Q: The target is an M48 family metallopeptidase from Phenylobacterium, possibly just one domain of it, and the binder is a 71-residue minibinder. How does the starting design sit?
Target sequence: GQLIEVFGRPVRLEAGSGRARWIEPLDGSTPSITAMGEGEGFSRAVILVLKKKAMEVLSARTAHYALALGAPLPVVSVADAKSRWGSCKPGPRGTAGVIRYSWRLALAPFEVADYVAAHECAHLLELNHGPRFWAHVRALIGDERRHRAWLRSEGARLHAFGR
Starting binder sequence: DEEVERLLREFEREFGKNAKEILEEFLREQGVDPEEVFKKYKLKNDDDKEKFLRELLRHYPKVFEKFFRRR

Structure prediction before any mutation:
Amino acid sequence: GQLIEVFGRPVRLEAGSGRARWIEPLDGSTPSITAMGEGEGFSRAVILVLKKKAMEVLSARTAHYALALGAPLPVVSVADAKSRWGSCKPGPRGTAGVIRYSWRLALAPFEVADYVAAHECAHLLELNHGPRFWAHVRALIGDERRHRAWLRSEGARLHAFGR
Amino acid sequence: DEEVERLLREFEREFGKNAKEILEEFLREQGVDPEEVFKKYKLKNDDDKEKFLRELLRHYPKVFEKFFRRR
Repeated sequence: GQLIEVFGRPVRLEAGSGRARWIEPLDGSTPSITAMGEGEGFSRAVILVLKKKAMEVLSARTAHYALALGAPLPVVSVADAKSRWGSCKPGPRGTAGVIRYSWRLALAPFEVADYVAAHECAHLLELNHGPRFWAHVRALIGDERRHRAWLRSEGARLHAFGR
Repeated sequence: DEEVERLLREFEREFGKNAKEILEEFLREQGVDPEEVFKKYKLKNDDDKEKFLRELLRHYPKVFEKFFRRR
């Protein structure tokens, strides 16, 4: 019955049977995550669903921004990186790069996670945080400063989830 | 590769559209202007666009499956 926020949407955590899953009601009511077990087992199962949701949403936003930039299409993965919210390793000579996101971005408002996607996609074209890099970010999403501030303010809470 | 070709043929049959039309609709669903994408990726003809669609299917199959299911 507990509520959490996933990309800014309230989502109810429910005990249930079967594989851990996201339930999106057709009538538009509050989505839920159902999972078996209790304590750490339940938490792990919920996290698996959050990782899937993060991969789904961040892959779509990564595709959106890479296409908008005309950048080489990156491979996307999610992980539990504690030192950064995302990273980009561009491929050599214009080949596909790799963008990796913390799944914990699913616990942030959509626009904050979206900023991270735009930020990492800008690295497909500019490795350094110089003027050209920030020009790409601002062209994609406008002013990024409030999203960075949100992550500074709320990041510890996101890292604490499920611990 | 074989999965990409199977998905592409399935989409063409189910949509009743060619690869160029599927690509354009997908790009609009992704919130980008197809003509700008054609320019930036230098997609000059229908063969280029079909190859690009195959690349998108390979990289983002689940994004395409969501788009397909909205039909």

A: It lies against a target helix and the loop that follows. Binder L27, V32, V37, Y41, F52 and L56 all rest on target L67, making a greasy core. Around it, K40 and Y41 reach the turn at G70, while F52, E55, L56, H59 and Y60 cover L73. Y60 also meets A63, and V63 sits on S59 and A60. Side chains of Q30, K40, Y41 and H59 hydrogen-bond to the target's backbone. These structures are computed, and so is every outcome below: each is a forecast change in binding, not a laboratory measurement.

Q: Hey, Y41->M: good idea or bad idea for binding? Y41, on the binder's third helix, touches target L67, G70 and A71, and its side chain hydrogen-bonds to the backbone of A66 and A71.

A: Bad idea; predicted binding drops sharply, so the starting design remains the working design. The model finds no reliable placement for this variant, leaving no new contacts to read. M41 is still greasy but has neither the aromatic ring nor the hydroxyl, and losing one or both probably hurts.

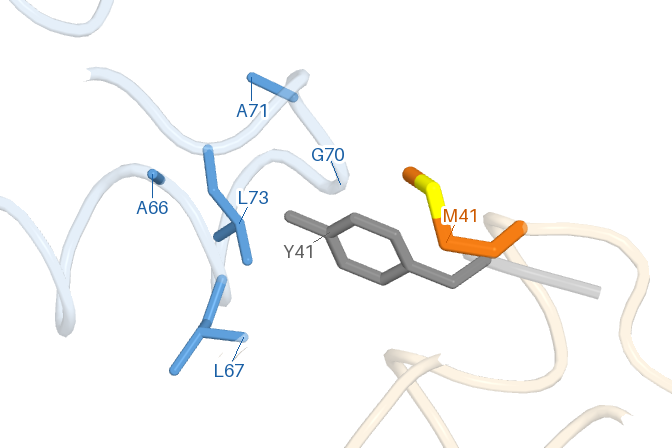
Y41->M laid onto the earlier design's pose, with the old side chain gray, the new one orange and target residues A66, L67, G70, A71 and L73 blue. Throughout, dashed lines are the polar contacts of just the one model drawn; the text goes by what most predictions agree on, which may be fewer bonds.

Q: Assuming the F52->M variant were built, would it beat the working design at binding the target? F52, on the fourth helix, packs against target L67 and L73.

A: Probably not; it is predicted to fall far short, and F52 stays. Again the model can't place the binder with any confidence. M52 is also hydrophobic, so the likely loss is the broad, flat ring that F52 lays over two leucines.

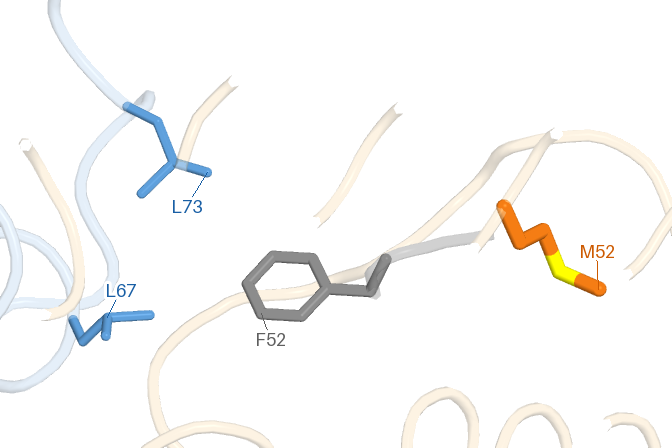
F52->M laid onto the earlier design's pose, beside target L67 and L73.

Q: How would Y41->S change the binder's engagement with the target? This is the same tyrosine, with its packing on L67, G70 and A71 and its bonds to the backbone of A66 and A71.

A: It weakens engagement badly, by prediction, and the working design keeps Y41. No dependable pose emerges. S41 has a hydroxyl but is tiny, so it probably can't fill the space the ring occupied.

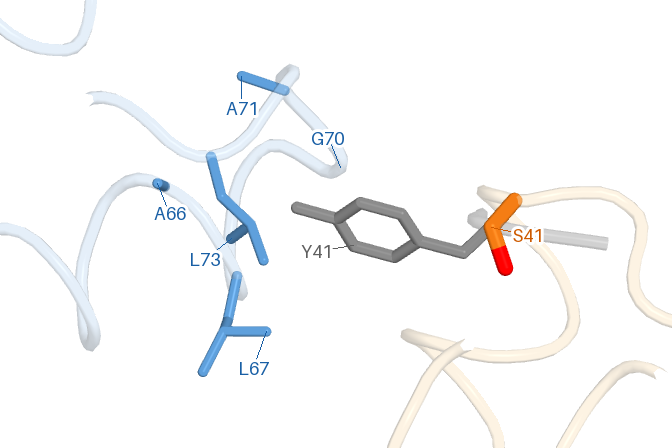
Y41->S laid onto the earlier design's pose, with target A66, L67, G70, A71 and L73.

Q: Does G31->Q weaken or strengthen binding to the target? G31 sits in the loop after the second helix, only just within reach of target H64.

A: Neither; predicted binding is steady, and the working design is unchanged. Q31 also makes only marginal contact with H64. The longer polar side chain seems to find nothing new to hold.

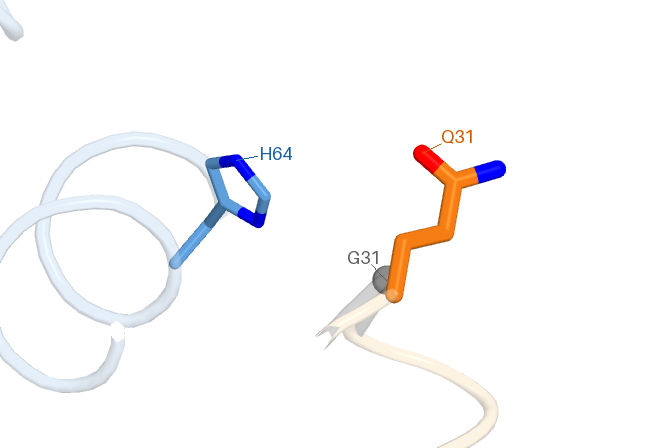
G31->Q near target H64.

Q: Hey, H59->N: good idea or bad idea for binding? H59, on the fourth helix, packs on target L73 and its side chain hydrogen-bonds to that residue's backbone.

A: Good idea; affinity is predicted to rise, so N59 joins the working design. N59 keeps the hydrogen bond to L73's backbone but gives up the packing on L73. Nearby, Y60 gains contact with target P74, while L56 loses its contact with L67. That is a mixed exchange, and the contacts alone don't explain the gain.

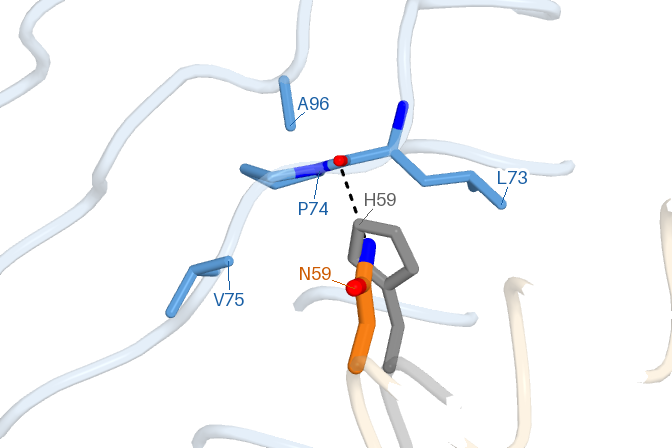
H59->N near target L73, P74, V75 and A96.

Q: Assuming the K62->I variant were built, would it beat the working design at binding the target? K62, on the fifth helix, has no steady contact with the target.

A: Most likely, yes, according to the prediction, and the working design now carries both N59 and I62. I62 packs on target M55 and E56. A greasy side chain probably suits M55 and the carbon-rich part of E56 better than a lysine that wasn't engaged.

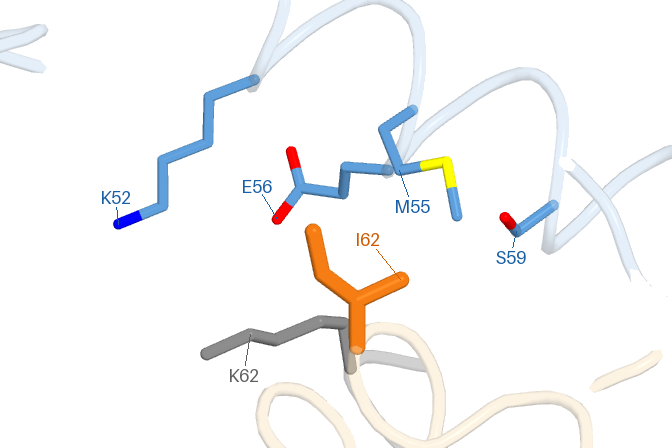
K62->I near target K52, M55, E56 and S59.

Q: How would Y41->F change the binder's engagement with the target? In the working design Y41 packs on L67, G70, A71 and now L73, and still bonds to the backbone of A66 and A71.

A: It leaves predicted engagement unchanged, so Y41 is kept. F41 retains all four packing contacts and loses both hydrogen bonds. Since this variant holds where M41 and S41 fail, the aromatic ring is probably what matters most here, with the hydroxyl contributing little.

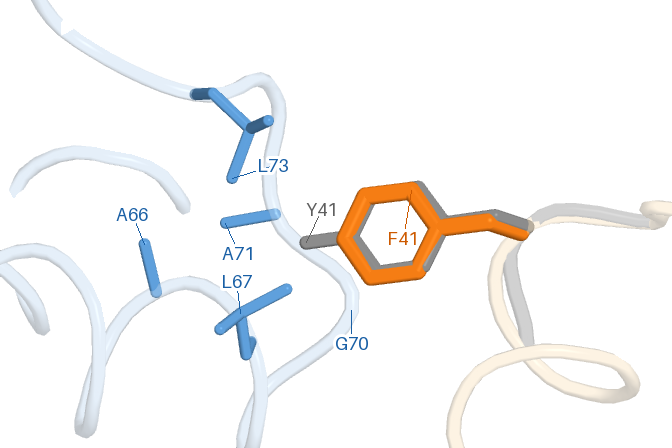
Y41->F near target A66, L67, G70, A71 and L73.

Q: Does Y41->M weaken or strengthen binding to the target, now that N59 and I62 are in place? Y41's contacts are those just described.

A: It weakens binding, with a large predicted drop, and Y41 stays. The model still can't settle on a trustworthy pose. The two newer mutations don't rescue methionine, which fits the idea that this spot needs a ring.

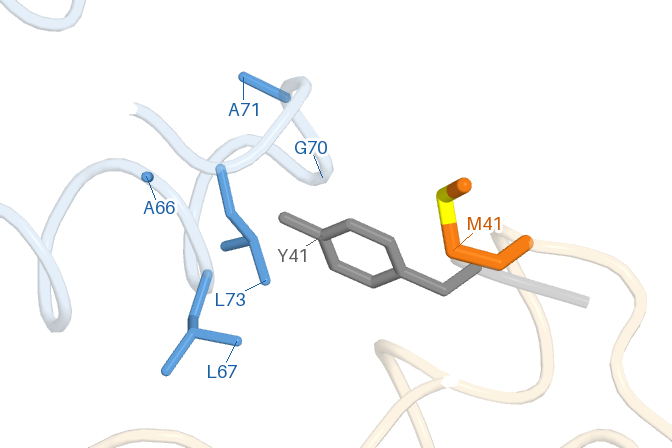
Y41->M laid onto the earlier design's pose, with target A66, L67, G70, A71 and L73.

Q: Hey, V63->Y: good idea or bad idea for binding? V63, on the fifth helix, packs on target S59 and A60.

A: Bad idea; predicted binding falls steeply, and V63 stays. On paper Y63 gains: it keeps S59 and A60, adds A63, and its side chain hydrogen-bonds to A60's backbone. But N59 loses its bond to L73's backbone. The bulkier side chain may disturb the fit nearby, though that one lost bond hardly accounts for so large a drop.

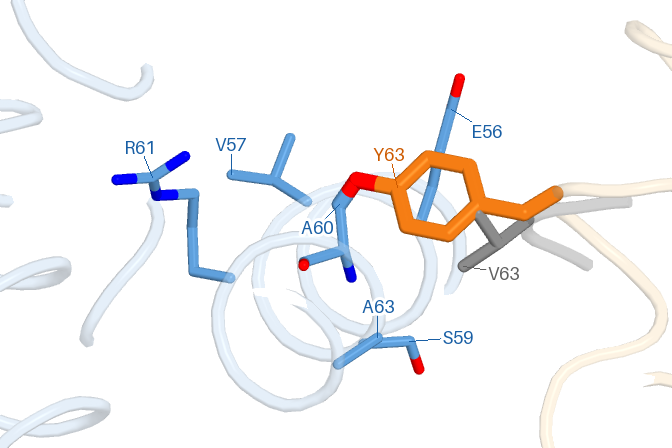
V63->Y near target E56, V57, S59, A60, R61 and A63.

Q: Assuming the K66->N variant were built, would it beat the working design at binding the target? K66, further along the fifth helix, packs on target E56.

A: Probably not; they'd be even by prediction, and K66 is retained. N66 is shorter and uncharged, and little of the contact with E56 survives. That contact is probably worth little to binding.

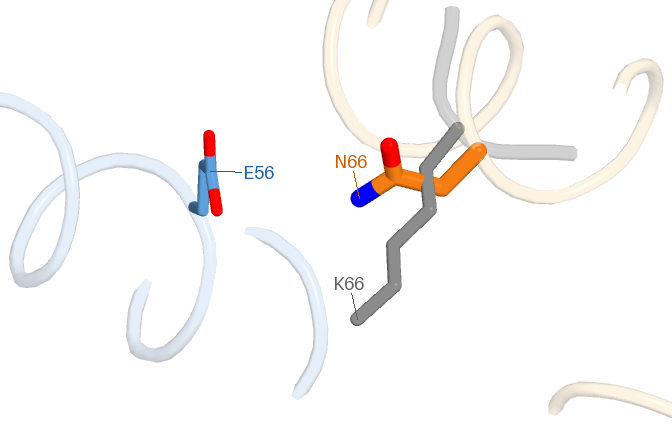
K66->N near target E56.

Q: How would V32->N change the binder's engagement with the target? V32, in the loop after the second helix, packs on target L67 and A68.

A: It leaves engagement unchanged in the prediction, so V32 stays. N32 hydrogen-bonds to both the backbone and the side chain of H64, and packs on H64 and L67 but no longer on A68. Meanwhile K40 swaps its bond to A68's backbone for packing on A68. The new polar contacts probably offset what is lost.

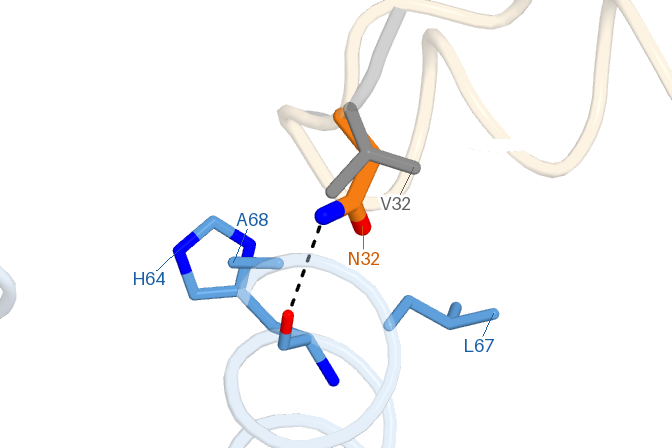
V32->N near target H64, L67 and A68.

Q: Does K66->R weaken or strengthen binding to the target? K66 rests on E56, as before.

A: Neither; predicted binding is steady, and K66 remains. R66 forms a salt bridge with E56 but also lies close to target K53, which carries the same positive charge. The attraction and the repulsion may roughly cancel.

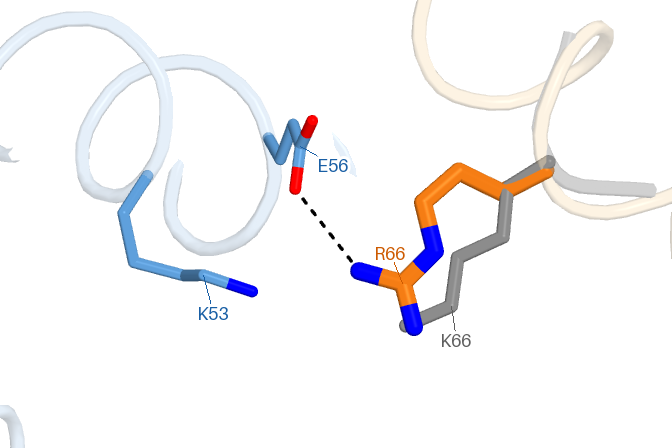
K66->R near target K53 and E56.

Q: Hey, I62->V: good idea or bad idea for binding? I62 packs on target M55 and E56.

A: Neither, really. Predicted binding holds steady, and I62 stays. V62 still packs on E56 but loses M55. It is a slightly smaller greasy side chain, and that seems to be enough here.

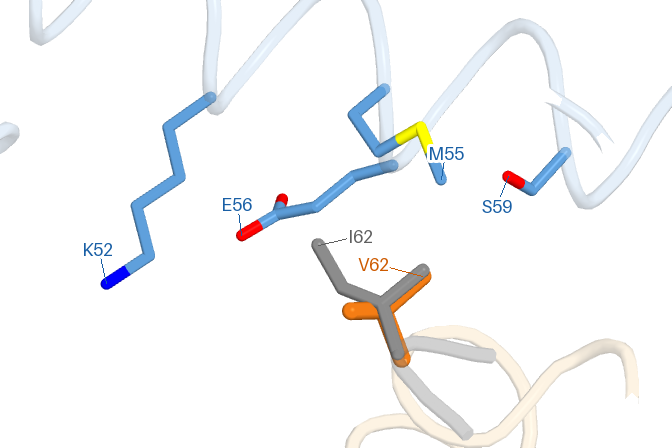
I62->V near target K52, M55, E56 and S59.

Q: Assuming the L56->P variant were built, would it beat the working design at binding the target? L56 is within the fourth helix and packs on target L73.

A: Probably not; it is predicted to fall far short, and L56 is kept. No credible pose comes back. Proline tends to break helices, so the damage probably goes beyond one contact, to the helix that also carries F52, E55 and N59.

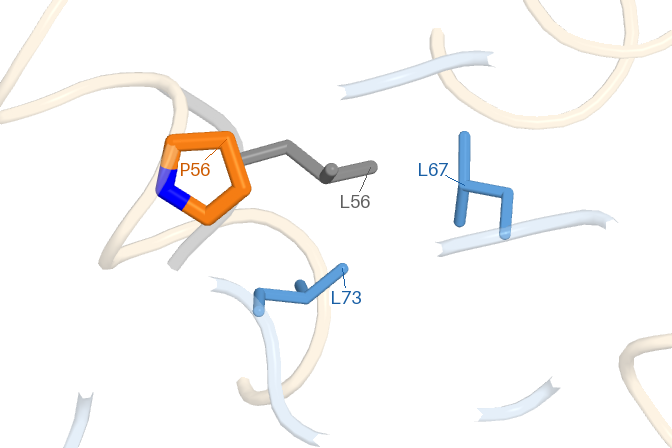
L56->P laid onto the earlier design's pose, beside target L67 and L73.

Q: How would I22->V change the binder's engagement with the target? I22 is on the second helix and has no steady contact with the target.

A: It leaves predicted engagement unchanged, and I22 stays. V22 doesn't touch the target either. Swapping one greasy side chain for a slightly smaller one, away from the interface, gives binding little reason to shift.

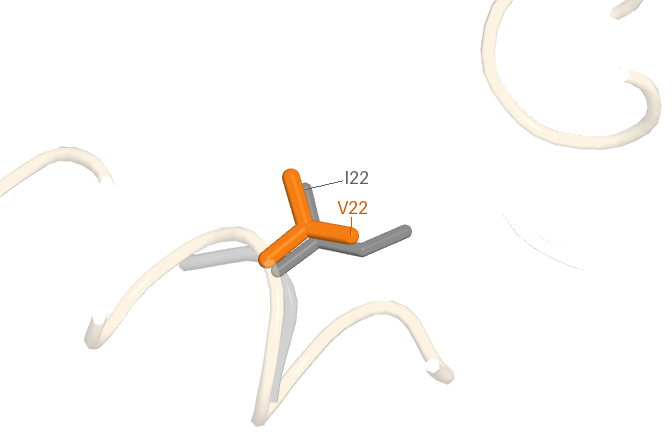
I22->V, with no target residue close enough to be drawn.

Q: Does K66->Y weaken or strengthen binding to the target? K66 still has only E56 to lean on.

A: Neither; it's steady by prediction, and K66 stays. Y66 packs on E56 too. With asparagine, arginine and tyrosine all coming out level, this position appears tolerant of charge, size and shape alike.

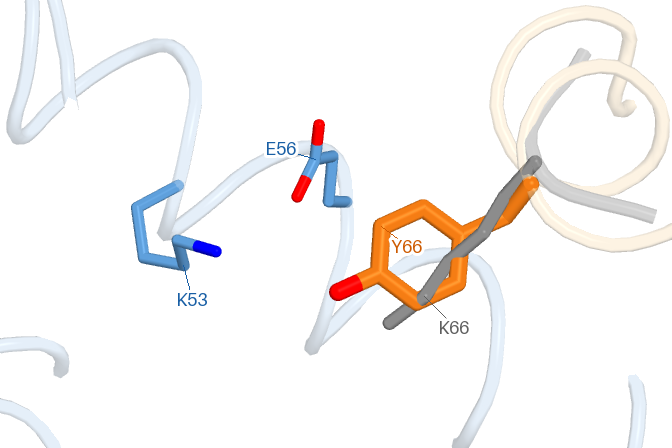
K66->Y near target K53 and E56.

Q: Hey, V32->T: good idea or bad idea for binding? V32 packs on L67 and A68.

A: Neither, really. Predicted binding holds, and V32 is kept. T32 makes only glancing contact with H64, L67 and A68, while Q30's side chain gains a hydrogen bond to A60's backbone. That gain may compensate for the looser packing.

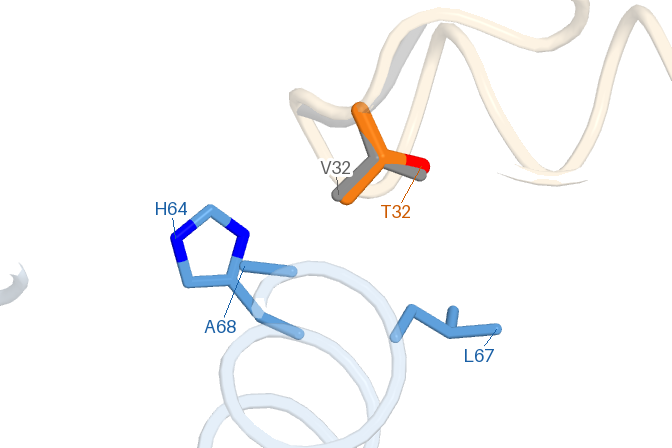
V32->T near target H64, L67 and A68.

Q: Assuming the L27->E variant were built, would it beat the working design at binding the target? L27, on the second helix, packs on target L67.

A: Probably not; a large loss is predicted, and L27 stays. The model offers no pose worth trusting. Putting a negative charge against a greasy leucine is the likely trouble.

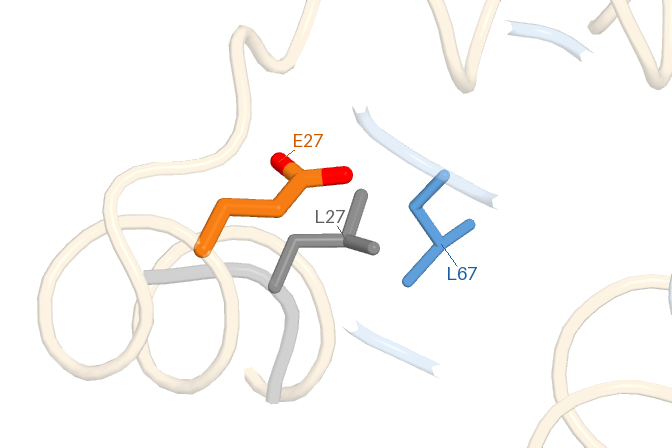
L27->E laid onto the earlier design's pose, beside target L67.

Q: So which design comes out best overall?

A: The working design with H59->N and K62->I, predicted to bind better than the starting one.
Final binder sequence: DEEVERLLREFEREFGKNAKEILEEFLREQGVDPEEVFKKYKLKNDDDKEKFLRELLRNYPIVFEKFFRRR

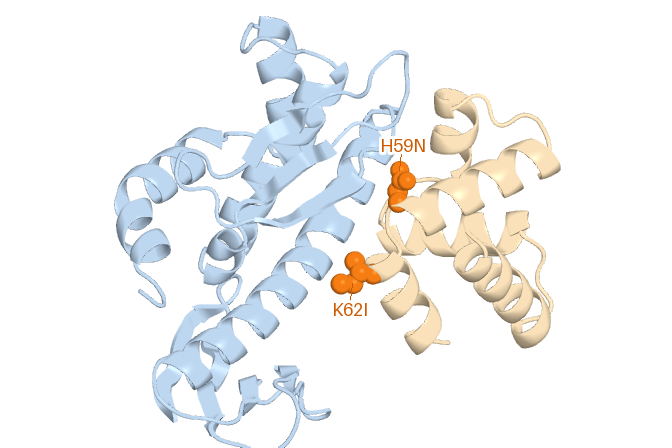
The whole final complex, target pale blue and binder pale orange, with the side chains that differ from the start as orange spheres.

Q: What does this target want from a binder?

A: The predictions favor a greasy, well-shaped surface over target L67 and L73. Position 41 wants an aromatic ring: phenylalanine matches tyrosine, while methionine and serine fail. F52 looks similarly demanding, though only methionine is tried there. L27 should stay uncharged, and L56 should not become proline. At 59, asparagine is favored over histidine, for reasons the contacts leave open. At 62, isoleucine beats lysine and valine does as well, so a greasy side chain near M55 and E56 seems to pay. Position 63 suits a small valine; tyrosine is costly there despite its extra contacts. Positions 31, 32 and 66 tolerate the changes tried, so they offer freedom more than affinity. Above all, more contacts don't guarantee a better predicted binder.